The target was the antitoxin YobK from Planctomycetia, possibly a single domain of the full protein. The site was a mixed surface of loops, short strands and helices, with both hydrophobic and acidic side chains exposed.

Target sequence: MHSHIDAFPDKQCGAGANDDDIASAETALGIQFPESYRSFLRKVGWGEFSYELLYGLGMDTPDPLGLVRNTLSERHEASPPLPLHFLPVMNDGAGNNYCLDTSRLVSGECPVVFWDHEQGNNQTPDVEAESFDLWLIELLEELLQG

The starting design was a helical minibinder of 67 residues: MSEAEIKEEFEKLIKRMKEEGFTKEEMKEEVEKEIEKLKEEEPELAPHQILAIEKYALQEIGRELFK

The two are predicted to dock like this:
Amino acid sequence: MHSHIDAFPDKQCGAGANDDDIASAETALGIQFPESYRSFLRKVGWGEFSYELLYGLGMDTPDPLGLVRNTLSERHEASPPLPLHFLPVMNDGAGNNYCLDTSRLVSGECPVVFWDHEQGNNQTPDVEAESFDLWLIELLEELLQG
Amino acid sequence: MSEAEIKEEFEKLIKRMKEEGFTKEEMKEEVEKEIEKLKEEEPELAPHQILAIEKYALQEIGRELFK
């Protein structure tokens, strides 16, 4: 994951978040973050890779990319409301979110799923990747293909 | 105005800024100003709609510059 981030040419990233900020976000959201996403938050914080905007943490996080604000907005202001165990990490620009399904946390990792706001509360989200780091590697490789 | 109509207005603004030679950072600054105006001019928009519009506009800047 980090070697792909470091090698990506057209990016803006944060300075990272400390462990206290990460733990505070976990407490505020009632979610345990998978280790690959915690590693991203710690080292990178947030990211803009070409035109894709990843939510995150850190004192330098742009307001629209705040992880806690976006998660609470999707839970409490969006329709259908985001399930409490889903952590959104990227919006697709049409109101849908790529989310970490923390109800399936196994050995410190969980799948990335696609939450489609048009399919209603009882949707069975598609699994896009088995973990955040695999999902992000694939995303960065696809963006390089243009 | 609906959220969709406002997103279309941001698309038009971004295309014009590209044609006028704005840098990516200049476009982001103008979007931020327009978002603040939007909050004042469209008080019926919910906070999550404003957030969605701002994210969409930031993504559209990126997409437009890679055409």

Its third helix lay across target P64, Y55, L53 and Y51, while K24 and K28 on its second helix faced target E48. All structures and binding outcomes here were computed by structure prediction, and none was measured. Each candidate was built on the best design so far, called the template, and compared with it.

## Candidate 1: L51K

Binder L51, on the third helix, rested against target P64. L51K was predicted to leave the binder holding the target far less tightly, and it was dropped. No reliable pose emerged, but a charged side chain would plausibly make a poor partner for the nonpolar proline ring.

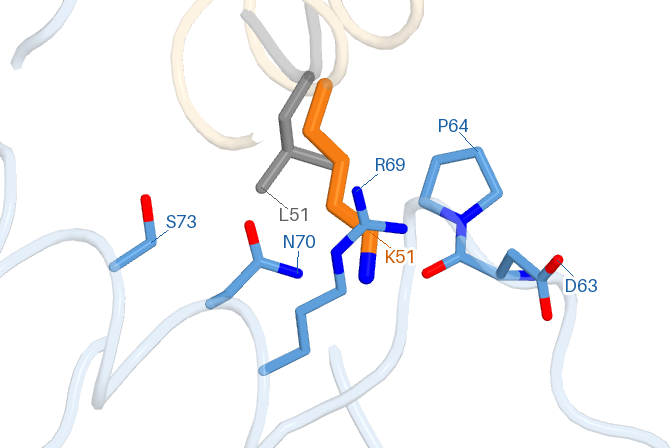
L51K on the template's pose near target P64, R69 and N70, with the old side chain gray, the new one orange and target residues blue. These views use one predicted model apiece and draw its polar contacts as dashes; the description keeps to bonds found in a majority of the models.

## Candidate 2: E54P

One turn along, binder E54 also leaned on target P64. The prediction flagged E54P for a large possible loss of affinity. The binder could not be placed with confidence. Proline lacks a backbone NH and may have distorted the main binding helix.

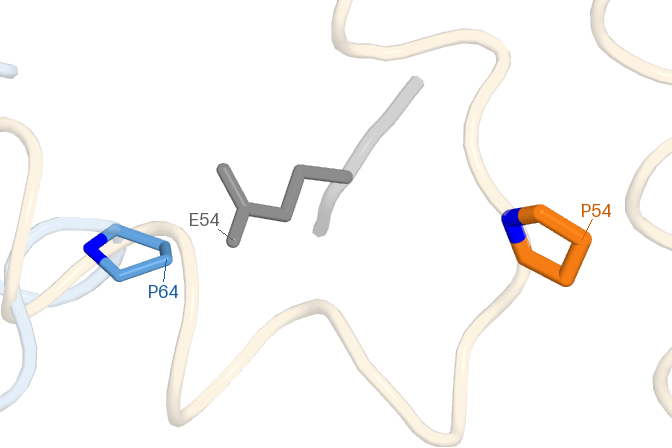
E54P on the template's pose, beside target P64.

## Candidate 3: K55L

Binder K55 lay against target Y55 and hydrogen-bonded to it and to target N70. After K55L, the binder was predicted to bind tighter, and this became the template. Leucine gave up both hydrogen bonds but nestled among target Y55, P64 and N91. I would infer that this spot favored nonpolar packing over a partly buried charge.

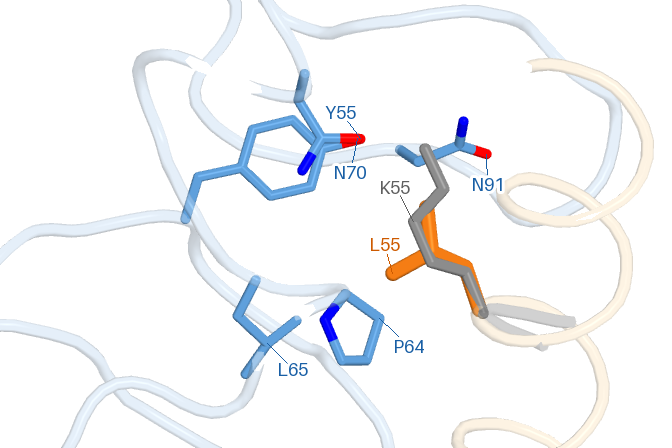
K55L among target Y55, P64, N70 and N91.

## Candidate 4: R63Y/F66L

Near the binder's C terminus, R63 touched target Y51, and F66 touched target S50 and Y51. The computed verdict on R63Y/F66L was sharply reduced binding, so neither substitution was kept. There was no trustworthy pose to inspect. Losing a positive charge near an acidic target may have mattered, but the two effects could not be separated.

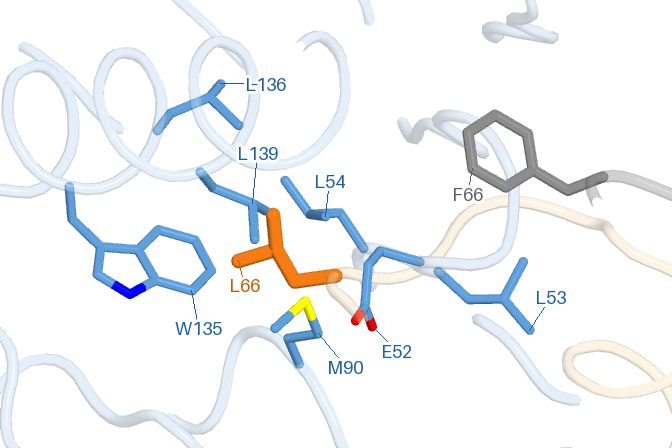
F66L on the template's pose, with target residues including L53, M90, W135 and L139.

## Candidate 5: K24Y

Binder K24, on the second helix, formed a salt bridge with target E48. The K24Y variant was expected to bind much less strongly and was discarded. Tyrosine still hydrogen-bonded to E48, and binder E25 gained a hydrogen bond to target Q12, but binder F66 slipped off target Y51. Neutral hydrogen bonds apparently could not replace the charge pair.

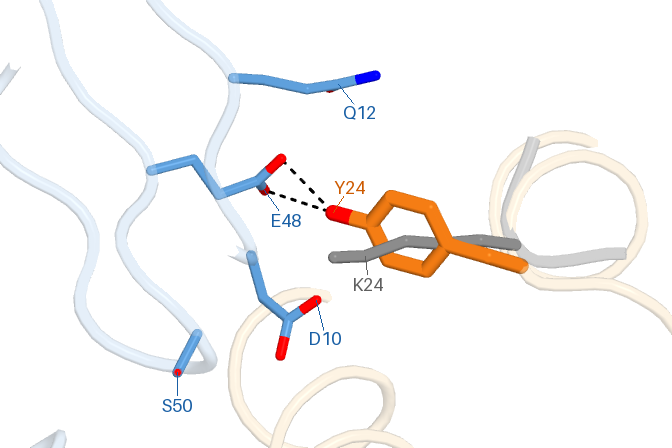
K24Y near target D10, Q12, E48 and S50.

## Candidate 6: H48Y

At the start of the third helix, binder H48 sat against target E77 and A78, with its backbone hydrogen-bonded to E77. H48Y was predicted to loosen the binder's hold, so histidine stayed. Tyrosine kept only the packing against E77, suggesting that the larger ring could not settle as closely.

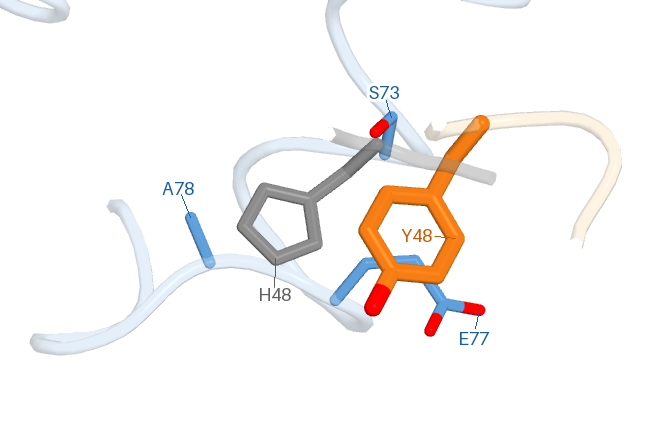
H48Y beside target S73, E77 and A78.

## Candidate 7: R63K/F66K

Binder R63 and F66 both met target Y51, with F66 also reaching target S50. R63K/F66K was flagged for a predicted affinity gain and became the template. Both lysines lay against Y51, and K66 added hydrogen bonds to S50 and the backbone of target L143. Binder Q59 also gained one to the backbone of target G93.

Lysine's hydrocarbon stem can cover a ring while its tip stays free for polar partners, which may have suited this edge. Neither substitution could be credited alone.

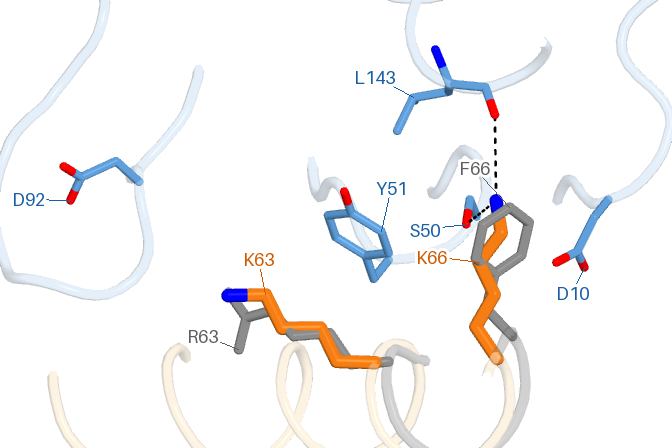
R63K/F66K around target S50, Y51, D92 and L143.

## Candidate 8: E54Y

Binder E54 still rested on target P64. After E54Y, the binder was expected to bind more loosely, and the template stood. Tyrosine touched the same proline, so the contacts did not explain the loss.

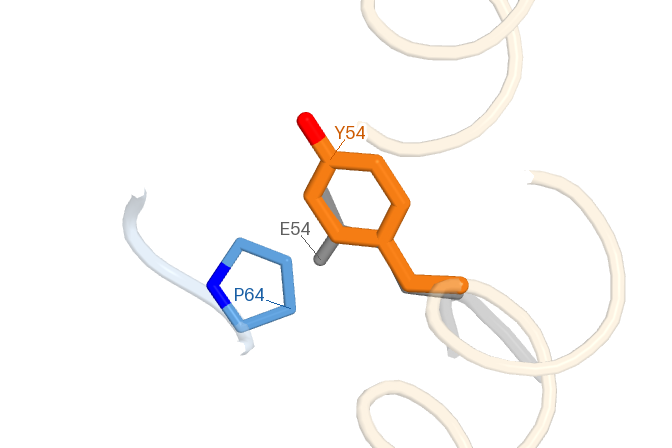
E54Y next to target P64.

## Candidate 9: I50V

Binder I50, on the third helix, made no lasting contact with the target. The predicted verdict on I50V was essentially unchanged binding, and isoleucine was retained. Valine made no lasting contact either, so the missing methyl group presumably mattered little.

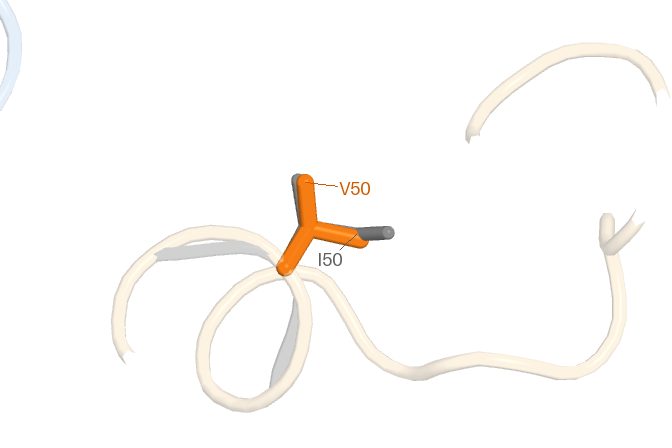
I50V, with no target residue close enough to draw.

## Candidate 10: K63L

Binder K63 lay along target Y51. The K63L variant was predicted to bind far less strongly and was set aside. Leucine still touched Y51, but binder K66 lost both that ring and the target L143 backbone, and binder Q59 lost its bond to target G93. Position 63 seemed to need a long, positively charged side chain, perhaps to keep this end of the helix seated.

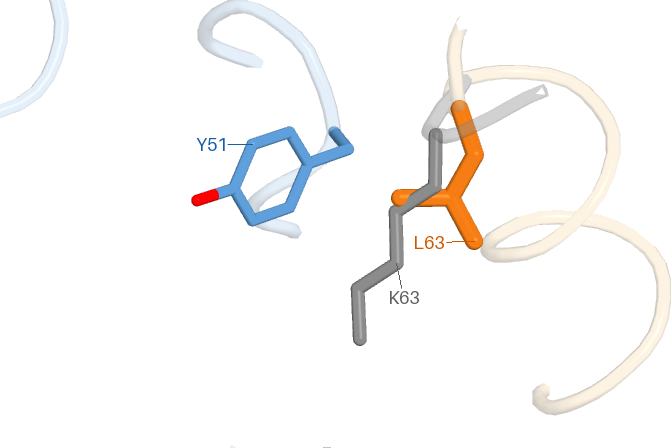
K63L against target Y51.

## Candidate 11: Q59I

Binder Q59 packed against target L53 and hydrogen-bonded to the backbone of target N91 and G93. Q59I tightened the modelled binding, and it joined the template. Isoleucine kept only the L53 contact. A nonpolar partner for that leucine was apparently worth more than hydrogen bonds that water could also supply.

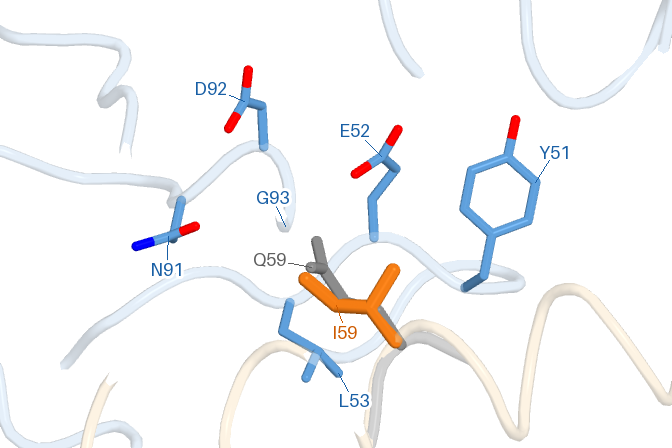
Q59I near target L53, N91 and G93.

## Candidate 12: E54Y/Y56F

Binder E54 contacted target P64, while binder Y56 only grazed target G93. The flag on E54Y/Y56F was a predicted affinity loss, and the pair was dropped. The new rings made the same contacts as the old residues, leaving no visible cause. The result resembled E54Y alone on the earlier template, so it said little about Y56F.

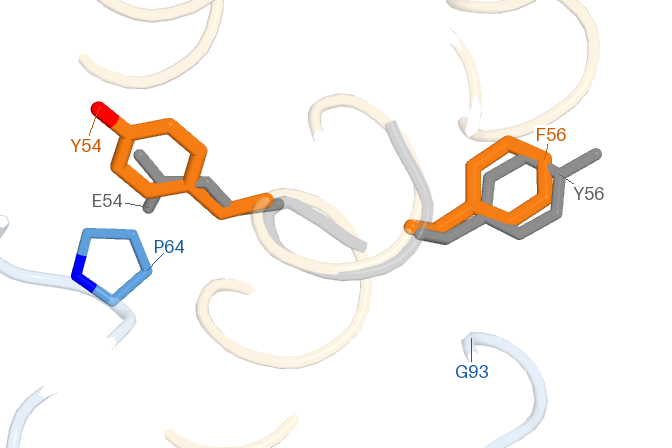
E54Y/Y56F with target P64 and G93.

## Candidate 13: K63Q/K66W

Both binder lysines lay on target Y51, and K66 hydrogen-bonded to the target L143 backbone. After K63Q/K66W, the binder was predicted to bind much more loosely, so the lysines stayed. Glutamine merely brushed target Y51 and D92, while tryptophan spread over target S50, Y51 and G146 without the L143 bond.

Binder L51 and I59 picked up target R69 and G93, respectively, but binder H48 lost its hydrogen bonds to target S73 and E77 and its contact with A78. Removing two positive charges was a plausible cause, though the added bulk could also have contributed.

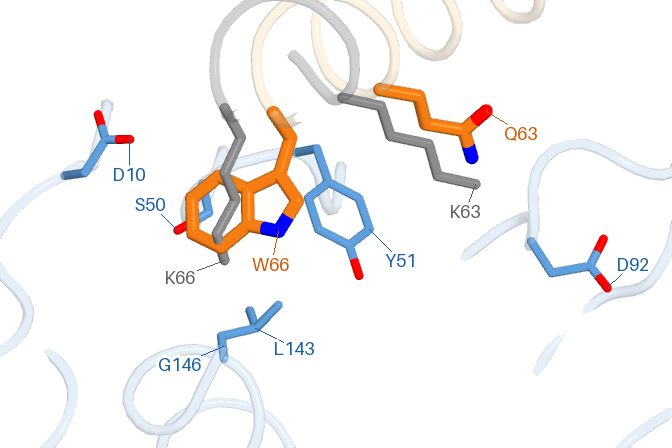
K63Q/K66W around target S50, Y51, D92, L143 and G146.

## Candidate 14: L55E/Y56I

Binder L55 sat among target Y55, P64 and N91, and binder Y56 skimmed target G93. The modelled verdict on L55E/Y56I was greatly reduced binding, and neither was kept. Glutamate touched N91 and hydrogen-bonded to target Y55 but lost P64, while isoleucine packed against G93.

Binder K24 and L51 found additional partners, and binder H48 again lost contacts. A charge at 55 may have been costly, as the original lysine seemed to be, but Y56I was never tested alone.

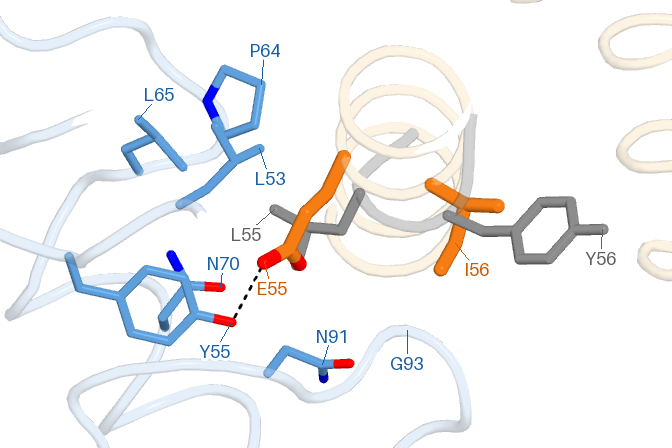
L55E/Y56I near target Y55, P64, N91 and G93.

## Candidate 15: E11K

Binder E11, on the first helix, had no persistent target contact. The E11K variant was expected to bind about as strongly, and the template was unchanged. Lysine likewise stayed clear of the target. Binder L51 gained target R69 and binder H48 lost target S73 and A78, so those particular shifts need not carry a penalty.

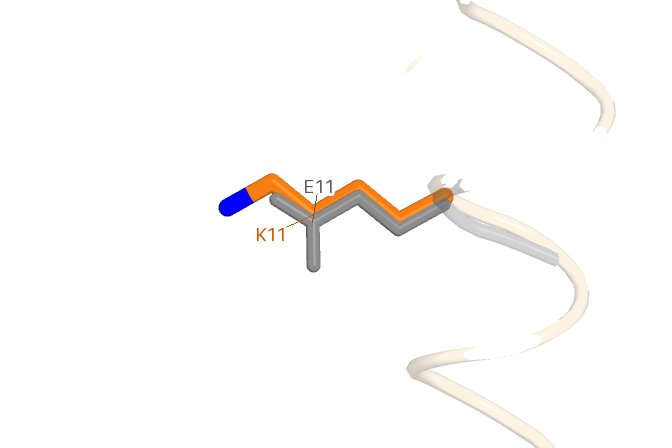
E11K, with no target residue near enough to show.

## Candidate 16: E54Y

Binder E54, which packed against target P64, was changed again, this time with I59 in the template. E54Y was predicted to leave the binder far less tightly bound, and glutamate stayed. No dependable pose was found. Taken with the earlier candidates, this suggested a poor fit for a bulky ring here, although the cause remained unclear.

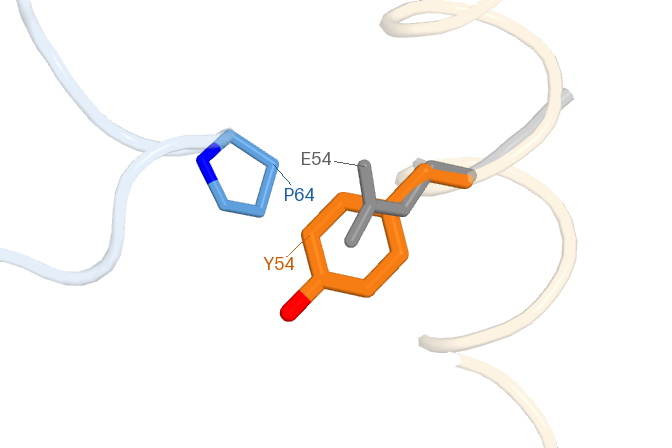
E54Y on the template's pose, beside target P64.

## Candidate 17: L51I

Binder L51 packed against target P64 and N70. L51I drew a flag for a computed loss of affinity and was not adopted. Isoleucine touched target R69 instead, and binder L58 also came off P64, despite new hydrogen bonds from binder K24 and H48 to target S50 and E77. Branching nearer the backbone may have spoiled the fit around the proline.

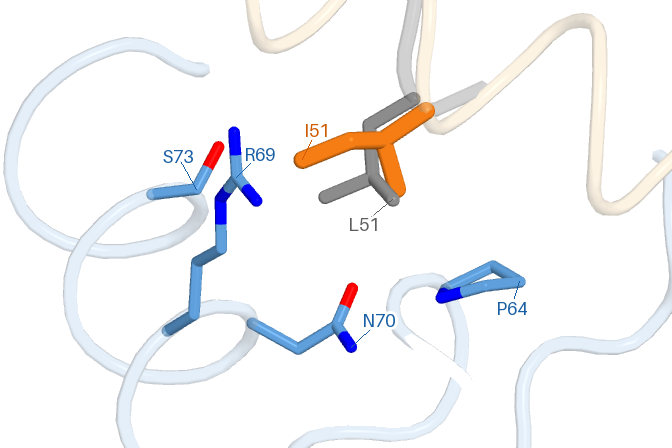
L51I near target P64, R69, N70 and S73.

## Candidate 18: L51F/K66V

Binder L51 contacted target P64 and N70, while binder K66 engaged target Y51 and the L143 backbone. After L51F/K66V, the binder was predicted to bind more loosely, and the pair was dropped. Phenylalanine moved to target R69 and S73, and the short valine only grazed target D10, S50 and Y51. Each position lost its former packing, so either could have been responsible.

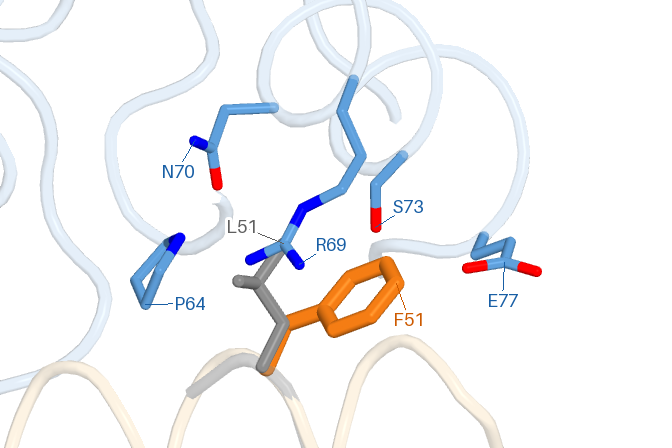
L51F near target P64, R69 and S73.

## What the target wanted

The best design overall was candidate 11, carrying K55L/Q59I/R63K/F66K. It had a confidently modelled interface and was predicted to bind far better than the start.

Final sequence: MSEAEIKEEFEKLIKRMKEEGFTKEEMKEEVEKEIEKLKEEEPELAPHQILAIELYALIEIGKELKK

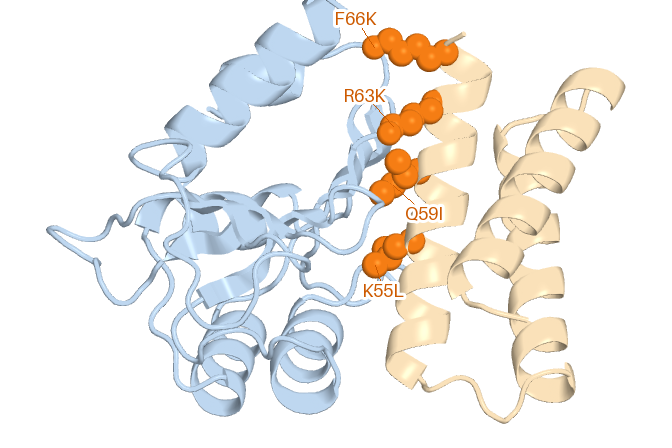
The final complex, with the target pale blue, the binder pale orange and side chains that differ from the start as orange spheres.

The predictions favored an aliphatic center on the binder's third helix: L51, L55 and L58 around target P64, L55 also against target Y55, and L58 and I59 against target L53. Packing appeared to outweigh hydrogen bonding at 55 and 59, and shape mattered at 51, where even isoleucine fell short of leucine.

Around that center, they favored long, positive side chains, with binder K24 paired to target E48, and binder K63 and K66 across target Y51. Binder K28 also held target E48 and Q12, although, like L58, it was never varied. Histidine was preferred to tyrosine at binder position 48, beside target E77, and glutamate was the best residue tried at 54.

The predictions argued against a charge at binder positions 51 or 55, proline or tyrosine at 54, and giving up the positive charge at 24 or 63.